# A Minibinder on an AMP-Binding Domain Protein: A Study in Side-Chain Choice

The target was an AMP-binding domain-containing protein from Plagiorchiida, an order of parasitic flukes. Proteins with this domain typically use ATP to activate carboxylic acids.

Target sequence: MFDKDGFLRMGDIGQWTPSGALKIVDRCKNMFKLAQGEYVAAEKVECVYQTCNLITHVLVEGDSRSTFAVAVVVPDFAILRDQLNLIGPKSPGSRRSSASGTELTDTELCHSLEARKLVLKKMNQIARERNLKGFELAKNIYLTTEMFSIENGLLTPTLKIARYKARMHFKEQIHQMYTEGELNG

The binder was a 64-residue miniprotein, with three strands and a helix at the interface.

Starting design: EHYYLDAEWMQDDDGNWVLVAEADVVVNGEGRYAEAVVEVKSKDEVSESQIYAIFDLLIEVLQQ

The predicted pose of the binder on its target:
Amino acid sequence: MFDKDGFLRMGDIGQWTPSGALKIVDRCKNMFKLAQGEYVAAEKVECVYQTCNLITHVLVEGDSRSTFAVAVVVPDFAILRDQLNLIGPKSPGSRRSSASGTELTDTELCHSLEARKLVLKKMNQIARERNLKGFELAKNIYLTTEMFSIENGLLTPTLKIARYKARMHFKEQIHQMYTEGELNG
Amino acid sequence: EHYYLDAEWMQDDDGNWVLVAEADVVVNGEGRYAEAVVEVKSKDEVSESQIYAIFDLLIEVLQQ
Repeated sequence: MFDKDGFLRMGDIGQWTPSGALKIVDRCKNMFKLAQGEYVAAEKVECVYQTCNLITHVLVEGDSRSTFAVAVVVPDFAILRDQLNLIGPKSPGSRRSSASGTELTDTELCHSLEARKLVLKKMNQIARERNLKGFELAKNIYLTTEMFSIENGLLTPTLKIARYKARMHFKEQIHQMYTEGELNG
Repeated sequence: EHYYLDAEWMQDDDGNWVLVAEADVVVNGEGRYAEAVVEVKSKDEVSESQIYAIFDLLIEVLQQ
């Protein structure tokens, strides 16, 4: 895959030549390629998702060995709890009073399959409204309580995602999402 | 308008050196960000002039 002569990943903008000069190869900003050859503009998709008030921060990532994108999501937990209460218990007579969305900790909500499916459903809804293509959509998500900030290095001073650092920060969670496959499986 | 430019060395899981160069600028009141990731076996493989060339490219991309 990689040449020994300093093959470089310039994100989405350039590469080194064998002589050491820098050459513009691709002008796609923050793009990743899926296994089927489709390109996804991560920031474009993230901007669409963030129009949803349920989503506070979102990192969209892809892998050239996979056919789908995934996302790390920091939800608005107050809104998430409200949305979970609107859909109610899945079964009549379910004892969810102590484990309802309003009583779960934020961390417990992040591990709730119901919460994850609700968030992904809202993401799919807004993506449809904004005319994203099917291959651009995240097919699995990981919910986290960890806010993105300048202090933890996940945001730049202009509040953009520091993409390499964020991908490394969530590397295990991204791997887990790909191991699981599509959430609606 | 202002520029924030930074280059930081990190190590990946395999112990290789990774230079993460960043440009974070404001153009017409809008924040824009780009990064370049350079993976090498030794920091000596990336010269100071190459780092400046990376910054120039990042700024050029962000001003399009």

All the structures and effects described here are plausible but untested predictions from a structural model.

In the starting pose, the binder's strands lay over a polar, largely basic stretch of the target. Binder E8 and E22 both formed salt bridges with target K165, and D13 formed one with K171. Binder M10, V18, V20 and V37 packed around target Y164. D24 and Y33 met the loop that runs from T156 to A162, while E35 reached R163 and Y164. The binder's helix covered a greasier patch, with I54 and L57 resting on target M10, L22 and I24.

## 1. D24L with Y33M

This variant changed two neighbors on the binder's strands. D24, on strand 2, hydrogen-bonded to target T156 and T158, including the backbone of T158. Y33, on strand 3, lay against T156, K160 and A162.

After D24L and Y33M, the binder was predicted to hold on to the target more loosely than the parent did, so the parent was kept. The model placed neither new side chain reliably. Leucine cannot hydrogen-bond through its side chain and methionine has no aromatic ring, so either loss may have contributed; the pair was not separated.

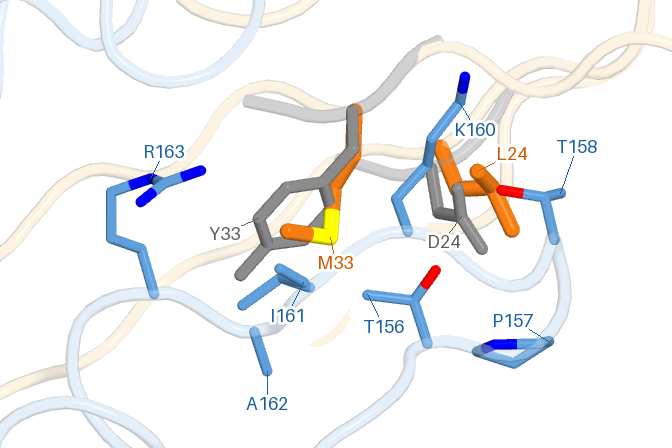
The D24L and Y33M edits laid onto the earlier design's pose, with the old side chains in gray, the new ones in orange and target residues including T156, T158, K160 and A162 in blue. Here and below, any dashes link polar atoms that lie close in one sampled model; a bond that most other predictions lack is treated as absent in the text.

## 2. D24Q

Here D24 was edited alone. In the parent it still made its hydrogen bonds to target T156 and T158. Glutamine keeps a polar side chain but is longer and carries no charge.

Next to the parent, the D24Q variant was predicted to bind the target worse, and it was not carried forward. Q24 had no dependable placement, so its contacts cannot be described. The likely inference is that polarity alone was not enough here, and that aspartate's negative charge, its shorter length or both mattered.

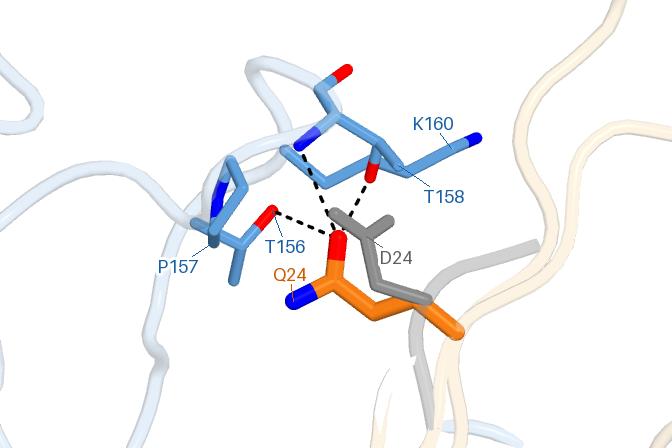
The D24Q edit beside target residues T156, P157, T158 and K160.

## 3. E22Y

E22 sat on strand 2 of the binder and formed a salt bridge with target K165. The edit exchanged that acid for a large aromatic residue.

E22Y was predicted to improve affinity for the target, and the variant became the new parent. Y22 made only a marginal contact with target P157. Elsewhere, the backbone of binder V37 gained a hydrogen bond to the backbone of target M1, and V38 moved from target L8 to F2. The loss of one salt bridge may have been tolerable because binder E8 still paired with K165, but the contacts do not fully account for the gain.

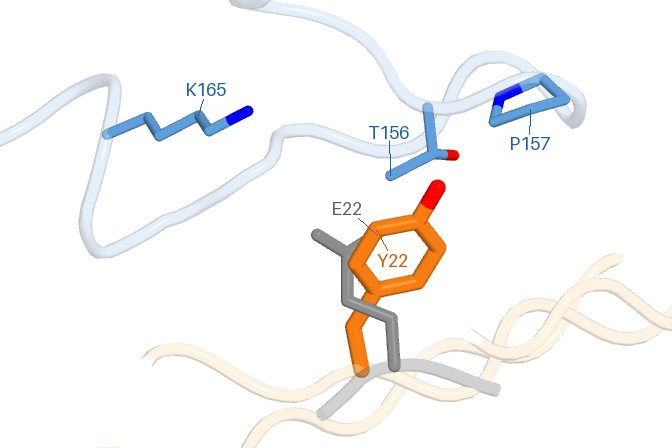
The E22Y edit near target residues T156, P157 and K165.

## 4. E8Q with Q64I

E8, on strand 1, held the remaining salt bridge to target K165. Q64, at the binder's C-terminal end, hydrogen-bonded to target R27 and packed against it.

Predicted affinity for the E8Q and Q64I variant stayed about the same, and the parent was retained. The pose shifted. Q8 hydrogen-bonded to K165, while I64 had no steady partner on the target. Binder M10 gained packing on K165, but Y33 lost A162 and V37 lost its backbone bond to M1. A neutral amide can still hydrogen-bond to a lysine, which may have softened the loss of charge at position 8.

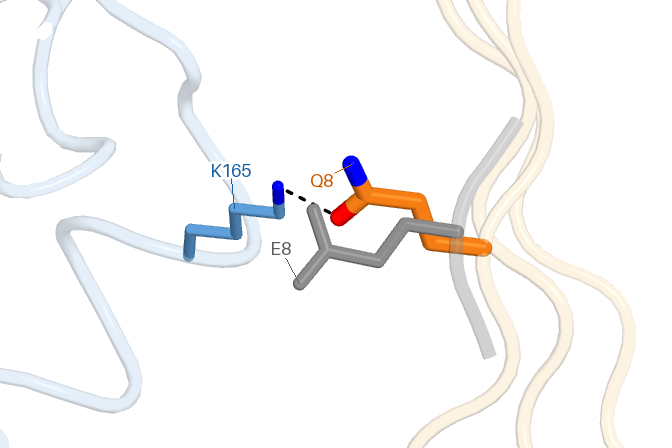
The E8Q edit facing target residue K165.

## 5. E35L

E35 sat in the middle of the interface on strand 3. Its side chain hydrogen-bonded to the backbone of target R163 and Y164 and packed on both residues. Leucine is of similar size but wholly nonpolar.

Relative to the parent, E35L was predicted to make the binder a far poorer binder of the target, and the parent stayed in place. L35 could not be placed with confidence. The probable reason is that leucine cannot replace the hydrogen bonds glutamate made, or its negative charge beside R163.

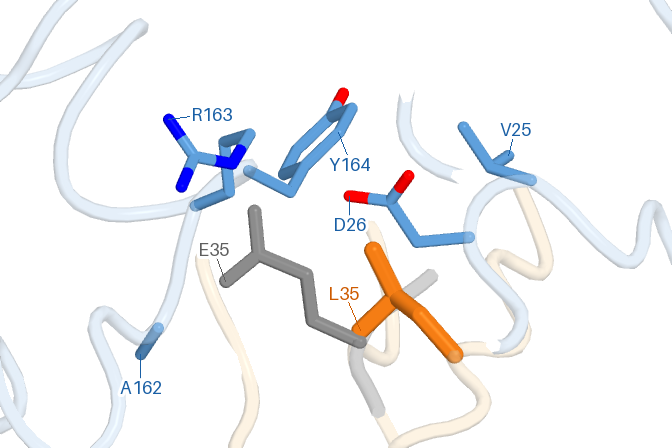
The E35L edit among target residues V25, D26, A162, R163 and Y164.

## 6. L57M

L57 lay on the binder's helix, packed against target M10, L22 and I24. Methionine is also hydrophobic, but longer and more flexible.

After L57M, the binder was predicted to hold on to the target about as tightly as the parent did, so the parent was unchanged. M57 kept all three contacts and added I13, while V37 lost its backbone bond to target M1. One hydrophobic side chain had taken over from another on a greasy patch, which fits the small effect.

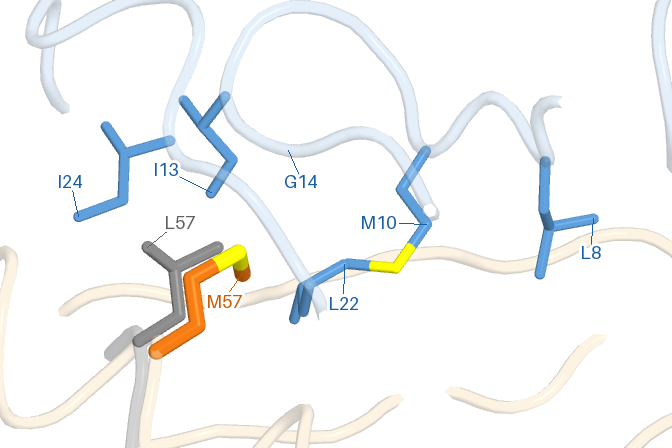
The L57M edit against target residues including M10, I13, L22 and I24.

## 7. G31Y

G31, near the start of strand 3, had no side chain to offer; its backbone hydrogen-bonded to target K160. The edit placed a bulky aromatic ring there.

Next to the parent, the G31Y variant was predicted to bind the target worse, and it was set aside. The backbone bond to K160 survived and Y31 packed on target T158, yet binder D24 lost its packing on T156 and V37 its bond to M1. A broad, rigid ring may have crowded this spot, though the contacts do not settle the matter.

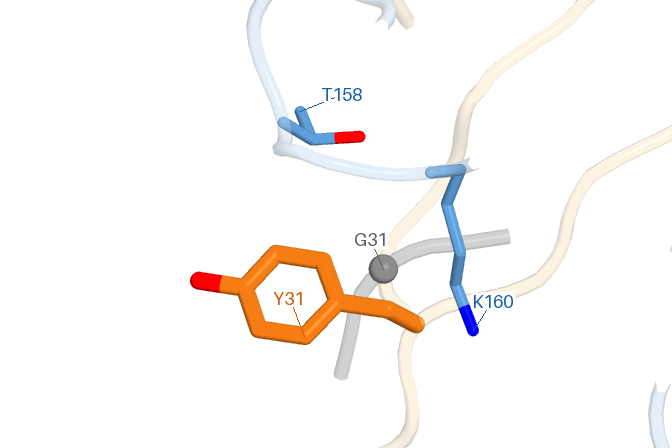
The G31Y edit near target residues T158 and K160.

## 8. Y33W with A53D

Y33 packed on target T156, K160 and A162. A53, on the binder's helix, had only slight contact with target W16 and L22.

The Y33W and A53D pair was predicted to weaken affinity for the target, and the parent was kept. The pose shifted: W33 kept only K160, and D53 had no steady contact. Binder D24 lost its packing on T156, G31 its backbone bond to K160, and E35 its hydrogen bond to the backbone of R163. Tryptophan's greater bulk may have fitted poorly at position 33, but the edits were not tested apart.

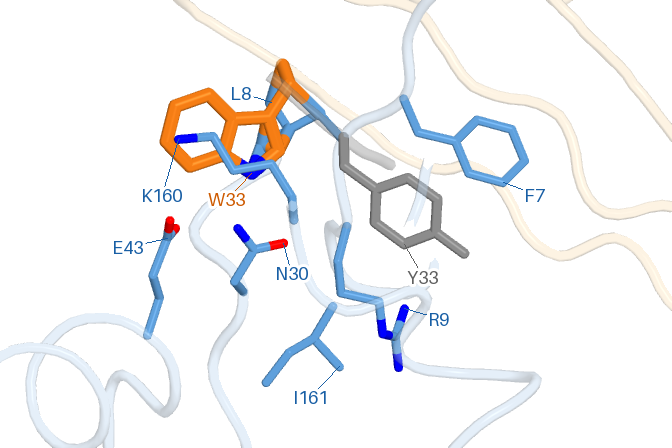
The Y33W edit with target residues including N30, E43, K160 and I161.

## 9. E35I with E60F

E35 again gave up its place, this time to branched, nonpolar isoleucine. The second edit replaced E60, a helix residue that packed on target I24, with phenylalanine.

Predicted affinity for the E35I and E60F variant went down sharply, and the parent remained. Neither new side chain had a reliable position. Isoleucine, like leucine, cannot make the hydrogen bonds of E35, which is a plausible cause, although any share due to E60F is unknown.

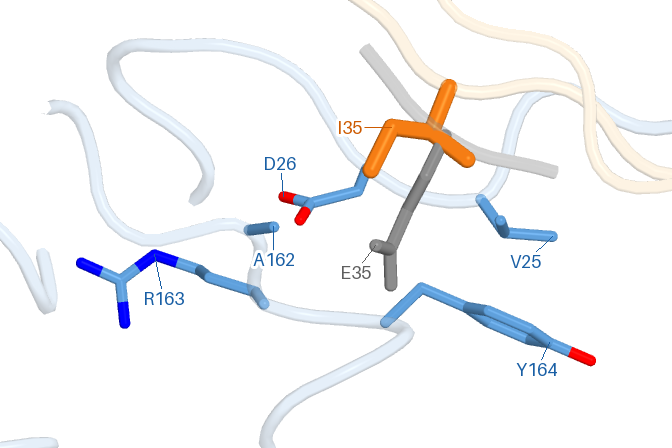
The E35I edit among target residues V25, D26, A162, R163 and Y164.

## 10. Y4L with E8R

Both edits fell on the binder's first strand. Y4 packed on target P157, and E8 formed the salt bridge with K165. The variant swapped an aromatic residue for an aliphatic one and an acid for a base.

Relative to the parent, Y4L and E8R were predicted to make the binder a poorer binder of the target, and the parent stood. The model gave no trustworthy position for L4 or R8. An arginine facing K165 would replace attraction with repulsion, a likely contributor, but the effect of Y4L cannot be separated from it.

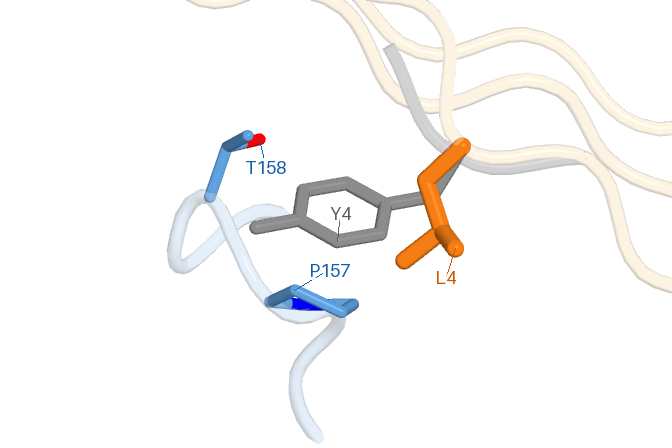
The Y4L edit laid onto the earlier design's pose, with target residues P157 and T158.

## 11. E35R

This variant reversed the charge at position 35. E35 still hydrogen-bonded to the backbone of target R163 and Y164 and packed on both.

After E35R, the binder was predicted to hold on to the target far more loosely than the parent did, and the edit was dropped. R35 had no confident placement. Arginine is long and can hydrogen-bond, but its positive charge would probably be unwelcome beside target R163.

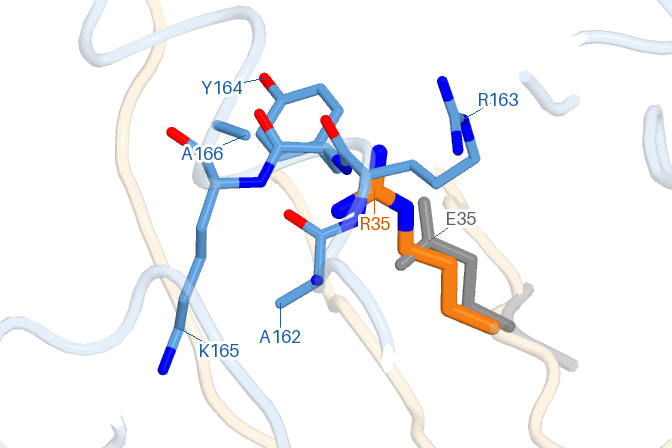
The E35R edit laid onto the earlier design's pose, with target residues including R163, Y164 and K165.

## 12. Y4Q with E35D and E60F

Three residues changed together. Y4 packed on target P157, E35 bonded to the backbone of R163 and Y164, and E60 packed on I24. E35D was the mildest change at its position, since it kept the charge and shortened the side chain.

Next to the parent, the Y4Q, E35D and E60F variant was predicted to bind the target worse, and it went no further. None of the three new side chains was placed dependably. Aspartate may be too short to reach as glutamate did, but the drop cannot be assigned to any one edit.

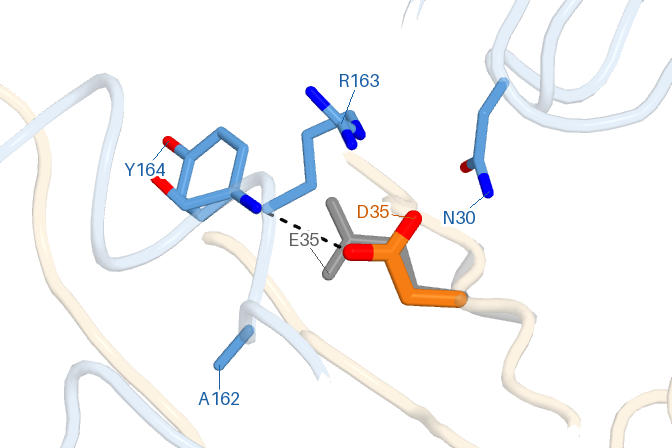
The E35D edit near target residues N30, A162, R163 and Y164.

## 13. V40A with E48Q and L57N

Two of these edits, V40A on strand 3 and E48Q on the helix, replaced residues without steady target contacts. The third replaced L57, which packed on target M10, L22 and I24, with polar asparagine.

The V40A, E48Q and L57N set was predicted to improve affinity for the target, and the variant became the parent. None of the three new residues held a steady target contact. The pose shifted instead: binder M10 gained K165, D13 gained packing on K171 and Y22 gained T156, while Y33 lost A162, E35 lost its packing on R163 and V37 lost its bond to M1. The contacts do not show which edit helped, or why.

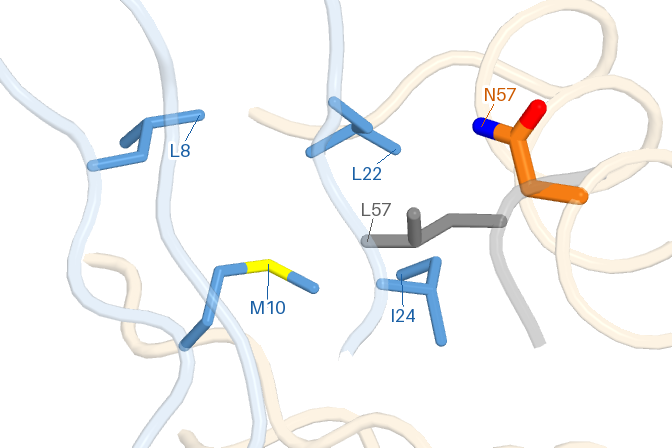
The L57N edit by target residues L8, M10, L22 and I24.

## 14. G31R with K41R

G31 hydrogen-bonded through its backbone to target K160. K41, in a loop, had no steady target contact, and its edit preserved the positive charge.

Predicted affinity for the G31R and K41R variant went up, and it became the parent. The R31 side chain hydrogen-bonded to the backbone of target T158 and packed on K160, despite the like charges. R41 remained without a steady contact. In the shifted pose, binder Y22 exchanged P157 for A162, D24 gained packing on K160 but lost its bond to T156, D13 lost its packing on K171, and Y33 hydrogen-bonded to the backbone of I161. A long, flexible side chain that can hydrogen-bond may explain the gain at position 31, though K41R was not tested separately.

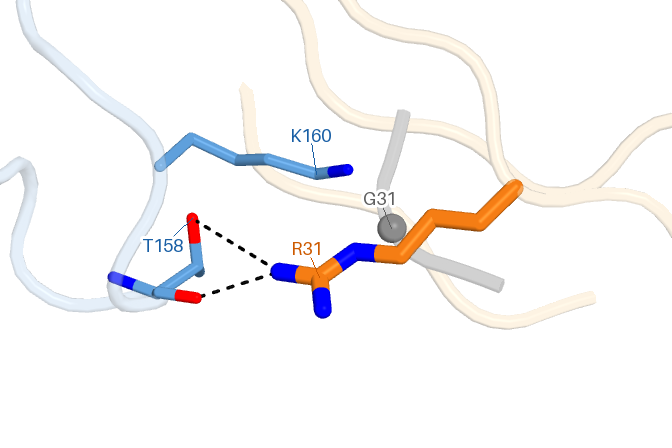
The G31R edit with target residues T158 and K160.

## 15. V27I with Q50D

V27, on strand 2, had no steady target contact. Q50, on the helix, packed on target W16.

The V27I and Q50D pair was predicted to make the binder a better binder of the target than the parent, and it was carried forward. I27 still had no steady contact, and D50 packed on target L22 in place of W16. These contacts do not explain the improvement, and the two edits were not separated.

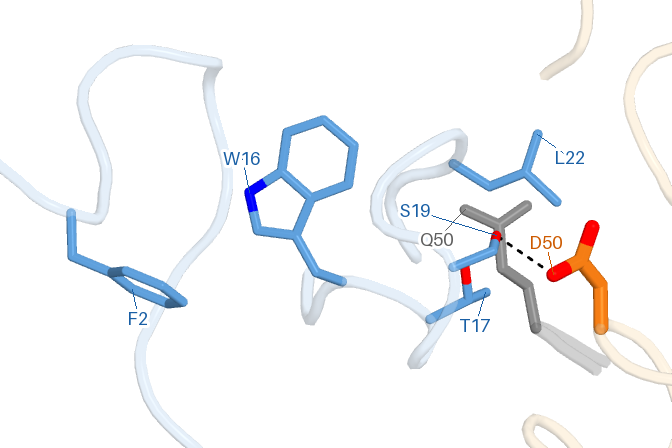
The Q50D edit near target residues including W16, T17 and L22.

## 16. D13V with E35Y

D13, in a loop, formed the salt bridge with target K171. E35 now packed on A162 and R163, its side chain bonded to the backbone of R163 and Y164, and its own backbone bonded to that of C28.

After D13V and E35Y, the binder was predicted to hold on to the target far more loosely than the parent did, so the parent stood. Neither new side chain had a confident position. The variant gave up two negative charges facing basic target residues, a likely cost, but the share of each edit is unknown.

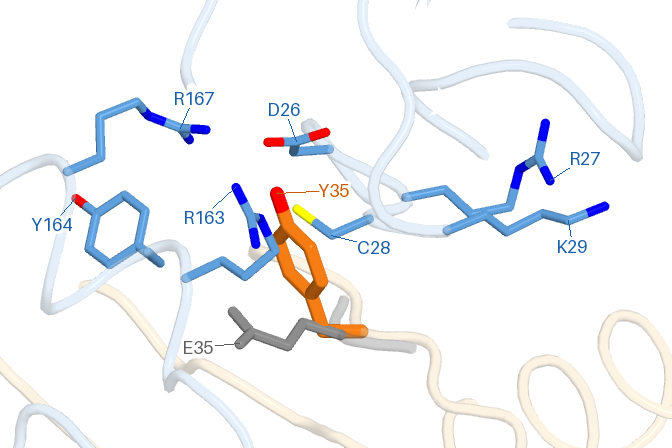
The E35Y edit laid onto the earlier design's pose, with target residues including C28, R163 and Y164.

## The Overall Best Design

The best design was the variant from section 15, predicted to bind far better than the starting design. It carried E22Y, V27I, G31R, V40A, K41R, E48Q, Q50D and L57N.

Final design: EHYYLDAEWMQDDDGNWVLVAYADVVINGERRYAEAVVEARSKDEVSQSDIYAIFDNLIEVLQQ

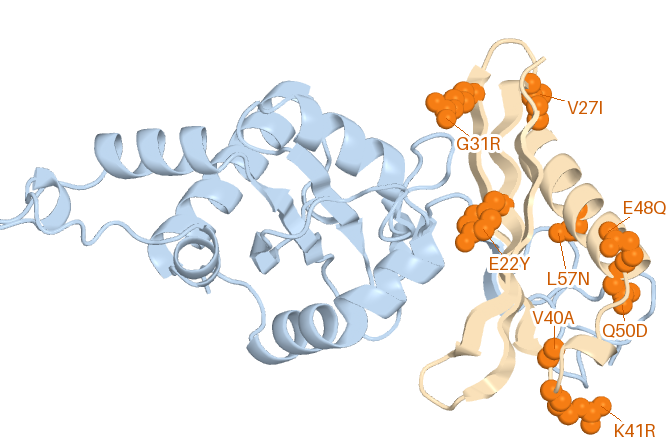
The whole final complex, with the target in pale blue, the binder in pale orange and the side chains that differ from the start as orange spheres.

## What This Target Wants from a Binder

The predictions most clearly favor glutamate at binder position 35, facing target R163 and Y164. Leucine and arginine each cost a great deal alone, and isoleucine, aspartate and tyrosine all appeared in weaker variants. Length and negative charge together seem to be what this position needs.

Position 24 favors aspartate beside T156 and T158: glutamine was worse alone, and leucine was worse in a pair. Tyrosine is the safer choice at 33, and probably at 4, although their replacements were tested only alongside other edits. At 22, tyrosine was favored over glutamate, on its own evidence.

Acids also suit the target's lysines. E8 faces K165 and D13 faces K171; glutamine at 8 was tolerated in a pair, while arginine at 8 and valine at 13 appeared in weaker variants. Position 31 favors a flexible arginine over a tyrosine ring, with the reservation that arginine arrived together with K41R.

The helix appears more forgiving. Position 57 accepted methionine, and asparagine there was part of an improved set, so greasy contact with M10, L22 and I24 does not seem essential at that point. Aspartate at 50 also came with a gain, but its own contribution is unproven.

What the predictions advise against is placing nonpolar or positively charged side chains opposite R163, giving up the acid beside T156 and T158, and judging an edit by its number of new contacts alone.